Target, a peptidase inhibitor family I36 protein from Amycolatopsis (possibly a single domain of it): MRRIINACAALGLLTLAAATPAAANSVATQTPHAAPSATLECPPGWFCAWAQDSGRRLATQVSIPDLRVHDMDNQVDYLWNRTSVTWCAHQGISYTGPVMRVSPGWKGGVLPQEGISSLMRAC

Starting binder, a 118-residue nanobody: QVQLQESGGGLVQAGGSLRLSCAASGTLFSDNTMGWYRQAPGKEREFVATIEEDGDAIYADSVKGRFTISRDNAKNTVYLQMNSLKPEDTAVYYCAVLDPYSGGPEYWGQGTQVTVSS

Computed backbone of the complex, before any changes:
Amino acid sequence: MRRIINACAALGLLTLAAATPAAANSVATQTPHAAPSATLECPPGWFCAWAQDSGRRLATQVSIPDLRVHDMDNQVDYLWNRTSVTWCAHQGISYTGPVMRVSPGWKGGVLPQEGISSLMRAC
Amino acid sequence: QVQLQESGGGLVQAGGSLRLSCAASGTLFSDNTMGWYRQAPGKEREFVATIEEDGDAIYADSVKGRFTISRDNAKNTVYLQMNSLKPEDTAVYYCAVLDPYSGGPEYWGQGTQVTVSS
């Protein structure tokens, strides 16, 4: 599960890197990039996406127009691009809606609320 | 904040070698994936290689087997050993840090010119 390291979203472009609701819940906290699960790996040359709350991983070398067929639509919370090309993670199905470009070698957490629904290779 | 300074560029004959260095200052260098990119005149900046914090590396197809990326986390430095250079490798080479939130490179050096003569 990804911890919230987002600069406390709240306040003030300048001030609230440490906003209000920080540590009320003891867990604190703090890292947007969770390491991949030890039971899941991303093979060299593949693009991988995880839905860690449901224990799912997708590894692919080809575009995925609809993550619903993998039961991962709107559930993706971690990405790792081990390919040599850029991938685009789209919030809509069939490569529509807002997009996050994922460069070769990039790995990191994403919020499931961003709603990734399709993955385009070589964008 | 991260500051990056490339060095090691220059003029070299085809078939020759160069080693580029990128010295980084600031926090999070050892935790971040680092990369080399290049931009030839009239072309878009393109991926050359990345290296993760643990040394795992990815290369563009056009340089695989000729270029080697490496890092020395104690010196906060990433390197690009370029062998068997071709005129097509002529470009400004940029070091970058991949940002853990945006999906790609966000912090760039000033670039160093590499010119490969035939």
């Amino acid at each position: 599960m990804r911890r919230i390291i987002n600069a406390c979203a709240a306040l003030g472009l300048l001030t609230l890197a440490a906003a209000t609701p920080a540590a009320a819940n003891s867990v604190a906290t703090q890292t947007p990039h969770a390491a991949p699960s030890a039971t899941l790996e991303c093979p060299p040359g593949w693009f991988c996406a995880w839905a860690q709350d449901s224990g799912r991983r997708l590894a692919t070398q080809v575009s995925i127009p609809d993550l619903r067929v993998h039961d991962m639509d709107n559930q993706v919370d971690y990405l790792w691009n081990r390919t040599s090309v850029t991938w685009c993670a789209h919030q809509g199905i069939s490569y529509t809606g807002p997009v996050m470009r994922v460069s070769p070698g990039w790995k990191g957490g994403v919020l499931p609320q961003e709603g990734i629904s399709s993955l385009m290779r070589a964008c | 904040q991260v500051q990056l300074q490339e060095s090691g560029g220059g003029l070299v004959q085809a078939g020759g070698s160069l080693r580029l260095s990128c010295a980084a200052s600031g926090t999070l260098f050892s935790d971040n994936t680092m990369g080399w990119y290049r931009q030839a005149p009239g072309k878009e900046r393109e991926f050359v290689a990345t290296i993760e914090e643990d040394g795992d590396a990815i290369y563009a197809d056009s340089v695989k087997g000729r270029f080697t990326i490496s890092r020395d986390n104690a010196k906060n430095t990433v390197y690009l050993q370029m062998n068997s250079l071709k005129p097509e490798d002529t470009a400004v080479y940029y070091c970058a840090v991949l940002d853990p939130y945006s999906g790609g490179p966000e912090y760039w050096g000033q670039g160093t010119q590499v010119t490969v003569s035939s």

The site centered on the target's Ser103–Pro104 loop and the following strand, which carries Trp106 and Lys107, with Trp80, Arg82 and Ser84 alongside. Numbering runs sequentially along each chain and follows no antibody scheme.

In the binder's CDR2, Glu52 and Glu53 formed salt bridges with target Lys107. Glu52 also lay against Lys107 and Trp80 and hydrogen-bonded to the latter. Binder Asp56 paired with target Arg82, binder Ile58 rested on Arg82 and Ser84, and framework Phe47 covered Ser84 and Pro104. In CDR3, Leu98 and the backbone of Asp99 met target Trp106, while Gly103 hydrogen-bonded to target Ser103.

All structures and binding effects described here were computed, not measured.

The first step, G103T, replaced the CDR3 glycine whose backbone hydrogen-bonded to that of target Ser103. With the starting design as the baseline, the mutation sharply lowered predicted affinity. The variant could not be placed reliably on the target. A close approach between backbones may have left no room for a side chain, or the loop may have needed glycine's flexibility. The starting design remained the running best.

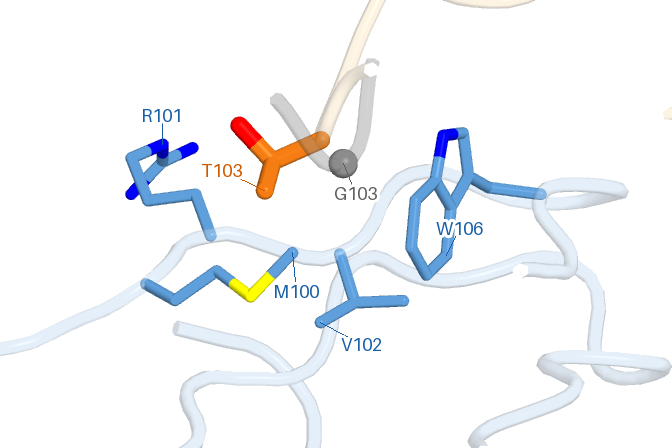
G103T laid onto the earlier pose near target Met100, Arg101, Val102 and Trp106, with the old residue in gray, the new one in orange and target residues in blue. Dashes in these pictures mark polar contacts in a single prediction; a bond that most other predictions lack is treated as absent in the text.

Y101W changed a CDR3 tyrosine that only grazed target Ile5, Met100 and Trp106. In this variant, the binder's predicted hold on the target was much weaker. The tryptophan did settle against target Pro32, so the contacts alone did not explain the loss. Its larger ring system may have been hard for the loop to accommodate.

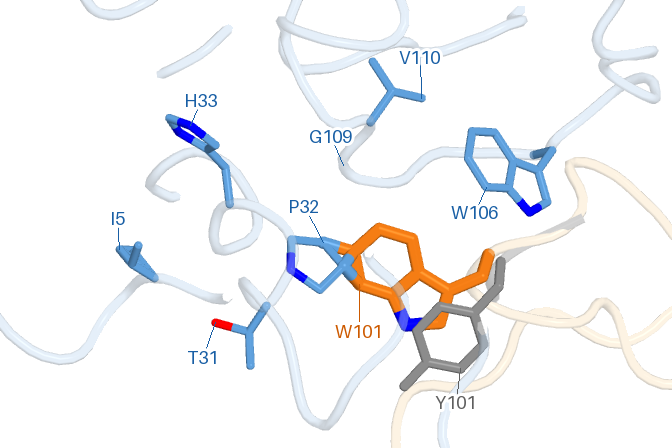
Y101W with target residues including Ile5, Pro32, His33 and Trp106.

D56E lengthened the CDR2 acid that formed a salt bridge with target Arg82. The binder bearing it was predicted to engage the target about as tightly as the running best did. Glutamate made the same bridge, suggesting that the pairing tolerated an extra methylene. The mutation was not carried forward.

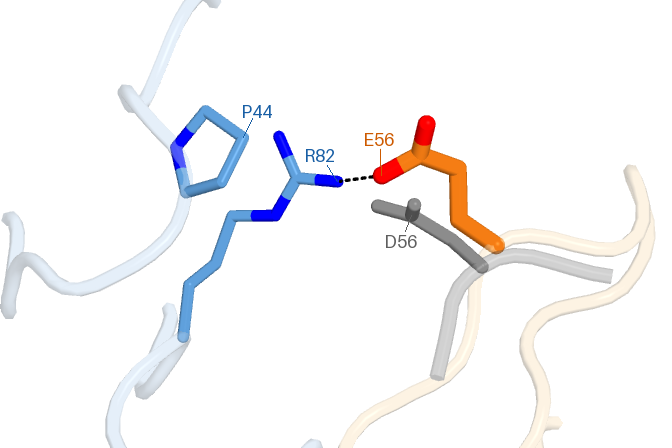
D56E with target Pro44 and Arg82.

G104D put an acid in place of a CDR3 glycine in light contact with target Arg101, Ser103 and Trp106. Relative to the running best, it greatly reduced computed affinity. No dependable binding arrangement emerged. Although aspartate could in principle pair with the nearby arginine, adding a side chain probably crowded or reshaped the loop.

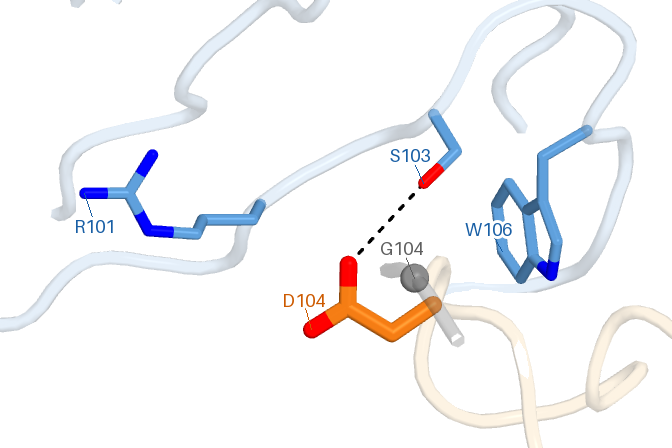
G104D with target Arg101, Ser103 and Trp106.

Y101R exchanged the binder tyrosine that brushed target Ile5, Met100 and Trp106 for a long, positively charged residue. The variant's modelled hold was weaker than that of the running best. Arginine kept only faint contact with Met100 and Trp106, and its charge may have suited those nonpolar neighbors less than an aromatic ring did.

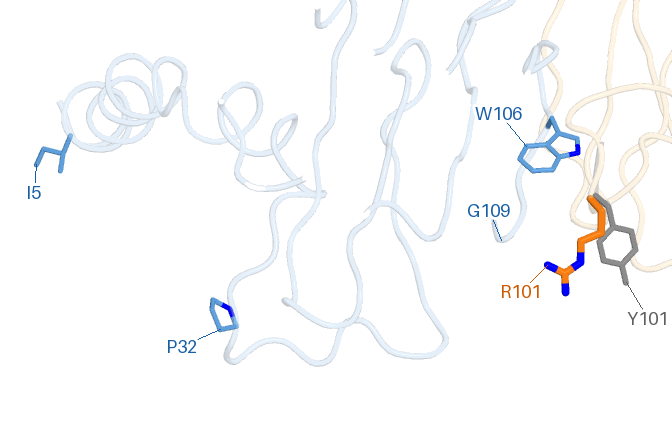
Y101R with target Ile5, Pro32, Trp106 and Gly109.

The next step, P100R, altered a CDR3 proline lying just within reach of target Trp106 and Gly108. This binder was predicted to engage the target far less tightly than the running best. Arginine skimmed the same residues and target Gly109, while binder Glu52 no longer lay against target Lys107. Proline restricts the backbone, so it may have held CDR3 in a useful shape despite touching little.

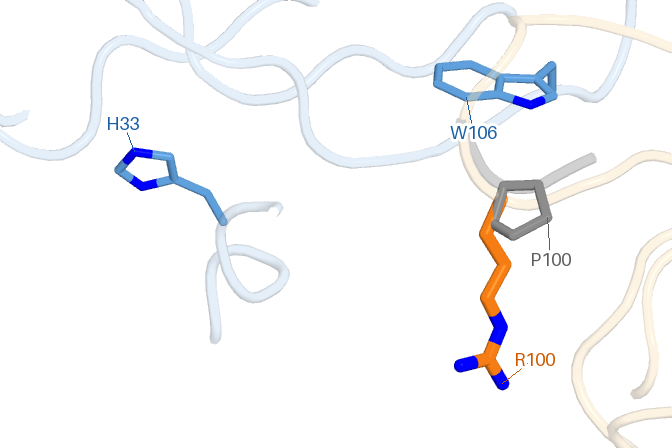
P100R with target His33 and Trp106.

G103F introduced an aromatic ring at the binder glycine that shared a backbone hydrogen bond with target Ser103. Against the running best, predicted affinity fell steeply. The complex was too uncertain for contacts to be assigned. As with threonine, the likely difficulty was fitting a side chain where the two backbones met.

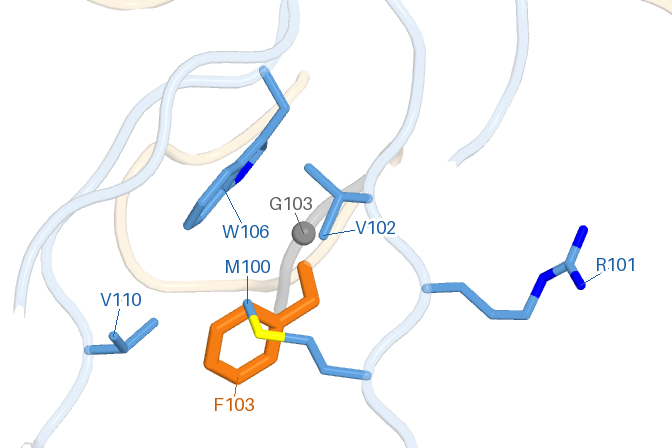
G103F laid onto the earlier pose, with target Met100, Arg101, Val102, Trp106 and Val110.

Y101H substituted a smaller, more polar ring for the binder tyrosine at the fringe of target Ile5, Met100 and Trp106. In the Y101H variant, the computed hold on the target was weaker. Histidine still lightly touched Met100 and Trp106, but it may have matched this largely nonpolar patch less well than tyrosine.

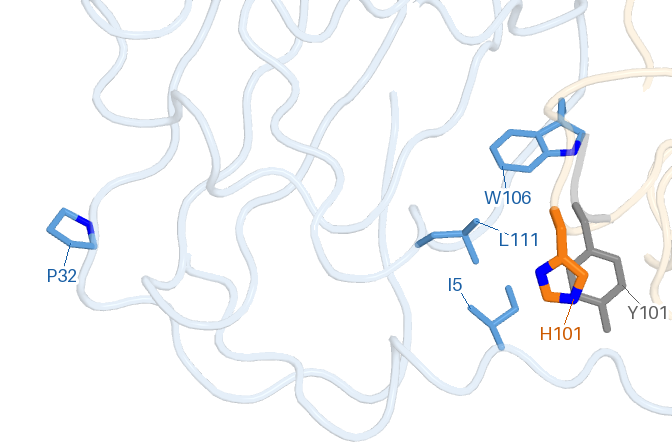
Y101H with target Ile5, Pro32, Trp106 and Leu111.

G104N placed a neutral amide at the binder glycine that grazed target Arg101, Ser103 and Trp106. The resulting binder was expected to engage the target much less tightly than the running best. It had no well-defined position on the target. Since asparagine fared like aspartate, the loss of glycine was a likelier cause than negative charge.

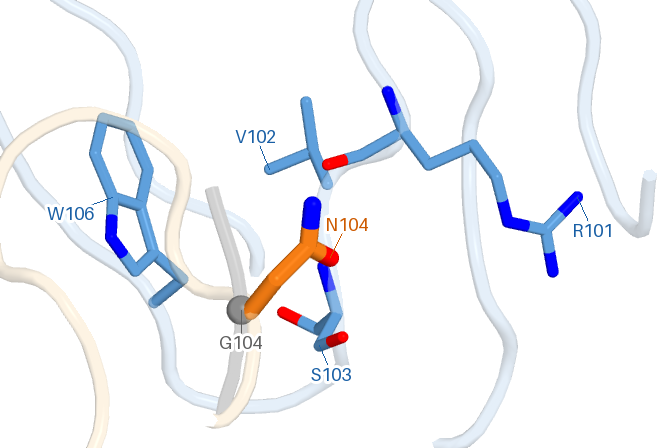
G104N laid onto the earlier pose, with target Arg101, Val102, Ser103 and Trp106.

G103R added a flexible, charged side chain where the binder's backbone bonded to that of target Ser103. Taking the running best as the baseline, it lowered predicted affinity by a wide margin. Again the binder could not be placed with confidence. Branched, aromatic and charged replacements had all behaved alike, pointing to a need for glycine's small size or backbone freedom.

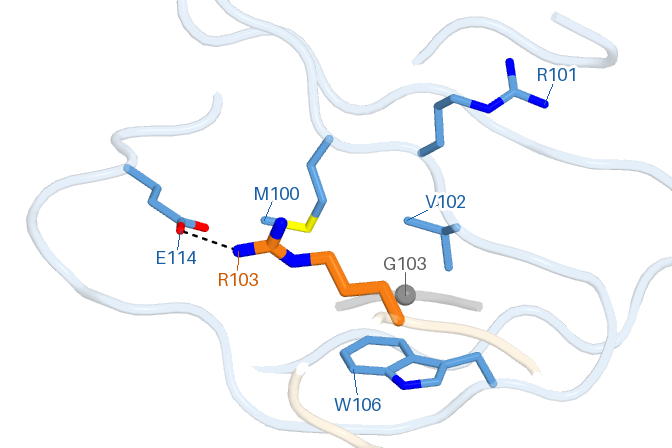
G103R with target Met100, Arg101, Val102, Trp106 and Glu114.

S102G removed the side chain of a CDR3 serine in marginal contact with target Met100, Arg101 and Trp106. The binder's predicted hold was weaker in this variant. Glycine made the same faint contacts, which left the result unexplained. One possibility was that three consecutive glycines made the loop too mobile.

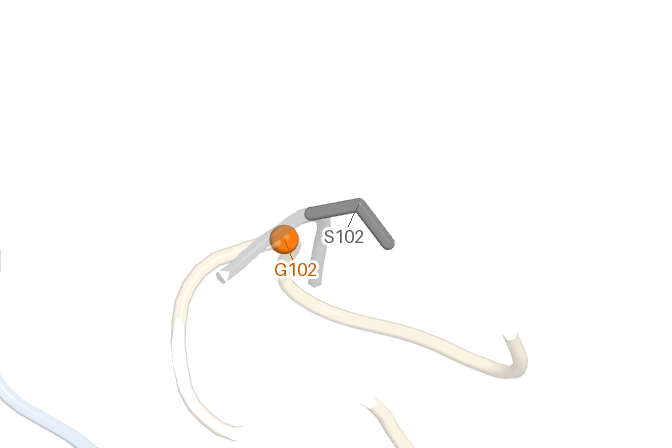
S102G, with no target residue close enough to be drawn.

T50Y enlarged a CDR2 threonine that scarcely reached target Pro104 and Gly105. The binder bearing T50Y was modelled as engaging the target less tightly than the running best. Tyrosine pressed against both residues, binder Leu98 gained contact with Gly105, and binder Glu52 formed a salt bridge with target Arg82. However, Glu52 no longer rested on target Lys107, and both it and binder Glu53 lost their bridges to that lysine. The added bulk seemed to have shifted the interface at a cost greater than the new contacts repaid.

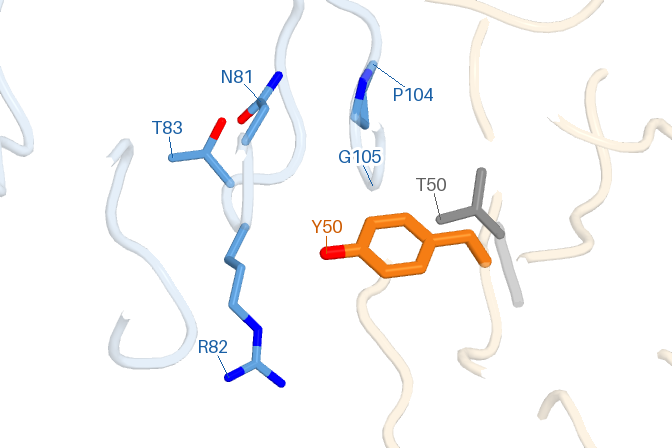
T50Y with target Asn81, Arg82, Thr83, Pro104 and Gly105.

Y101F took the hydroxyl off the binder tyrosine that skimmed target Ile5, Met100 and Trp106. The mutation kept predicted affinity at about the level of the running best. Phenylalanine lightly touched target His33, Met100 and Trp106. Together with the tryptophan, arginine and histidine results, this suggested that the six-membered aromatic ring mattered and the hydroxyl was dispensable. The starting design was still the running best.

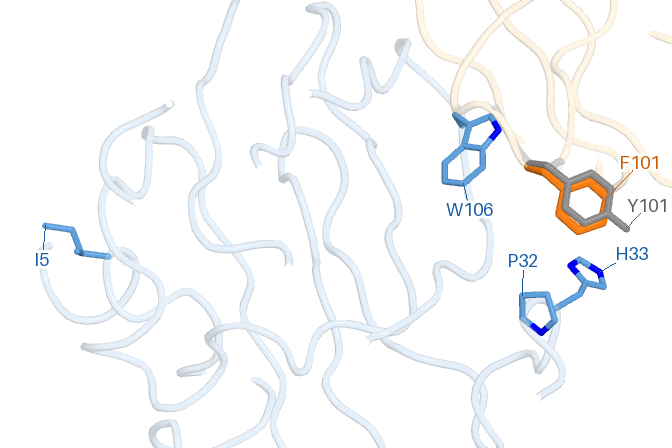
Y101F with target Ile5, Pro32, His33 and Trp106.

L98Y replaced the CDR3 leucine that rested against target Trp106. In the L98Y variant, the binder's predicted hold on the target was stronger. Tyrosine kept the Trp106 contact, extended over target Ser103 and Pro104, and hydrogen-bonded to the Pro104 backbone. A broad ring tipped with a hydroxyl probably suited this mix of nonpolar surface and exposed backbone, enough to outweigh the loss of the salt bridge between binder Glu53 and target Lys107. This variant became the running best.

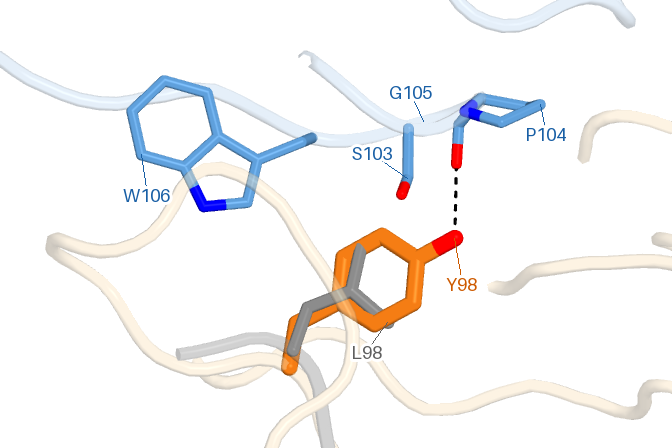
L98Y with target Ser103, Pro104, Gly105 and Trp106.

F29S, made on the L98Y design, put a small polar residue in place of a CDR1 phenylalanine that had no consistent contact with the target. The binder bearing it was predicted to engage the target more tightly than the running best did. Serine made no lasting contact either, so the effect was presumably indirect, perhaps through a change in CDR1 shape. Binder Asp31 gained a salt bridge with target Lys107, and the backbone of binder Gly103 made an additional hydrogen bond to target Ser103, while binder Glu52 lost its hydrogen bond to target Trp80. The mutation was kept.

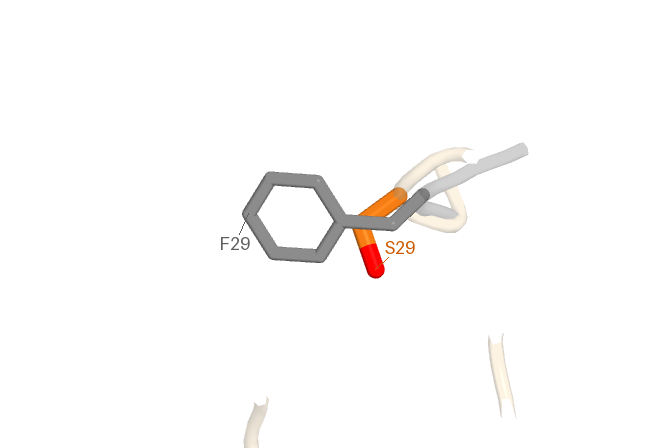
F29S, with no target residue near enough to be shown.

The best design overall was F29S/L98Y, which had a confidently modelled interface and was predicted to bind far better than the start: QVQLQESGGGLVQAGGSLRLSCAASGTLSSDNTMGWYRQAPGKEREFVATIEEDGDAIYADSVKGRFTISRDNAKNTVYLQMNSLKPEDTAVYYCAVYDPYSGGPEYWGQGTQVTVSS

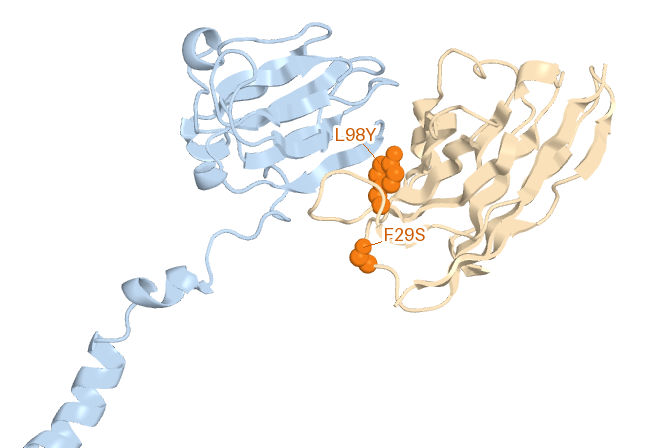
The whole final complex, with the target in pale blue, the binder in pale orange and the F29S/L98Y side chains as orange spheres.

Against this target, the predictions favored a CDR3 fitted closely to the stretch from Ser103 to Trp106. Binder Tyr98 supplied a ring against target Ser103 and Trp106 and a hydrogen bond to the Pro104 backbone, while binder Asp99 and Gly103 bonded through their own backbones. The loop did best with proline at 100, serine at 102, glycine at 103 and 104, and tyrosine or phenylalanine at 101, where the final design's tyrosine lay against target Pro32.

Around that core, the favored design set acids against the target's basic residues: binder Asp31 and Glu52 at Lys107, and Asp56 at Arg82, where glutamate served about equally. Binder Phe47 and Ile58 provided nonpolar contacts, though neither was varied, and serine was preferred to phenylalanine at binder position 29. The predictions argued against replacing binder Gly103 or Gly104, putting arginine at 100 or glycine at 102, using a larger, charged or more polar side chain at 101, and adding bulk at 50 that cost the salt bridges to target Lys107.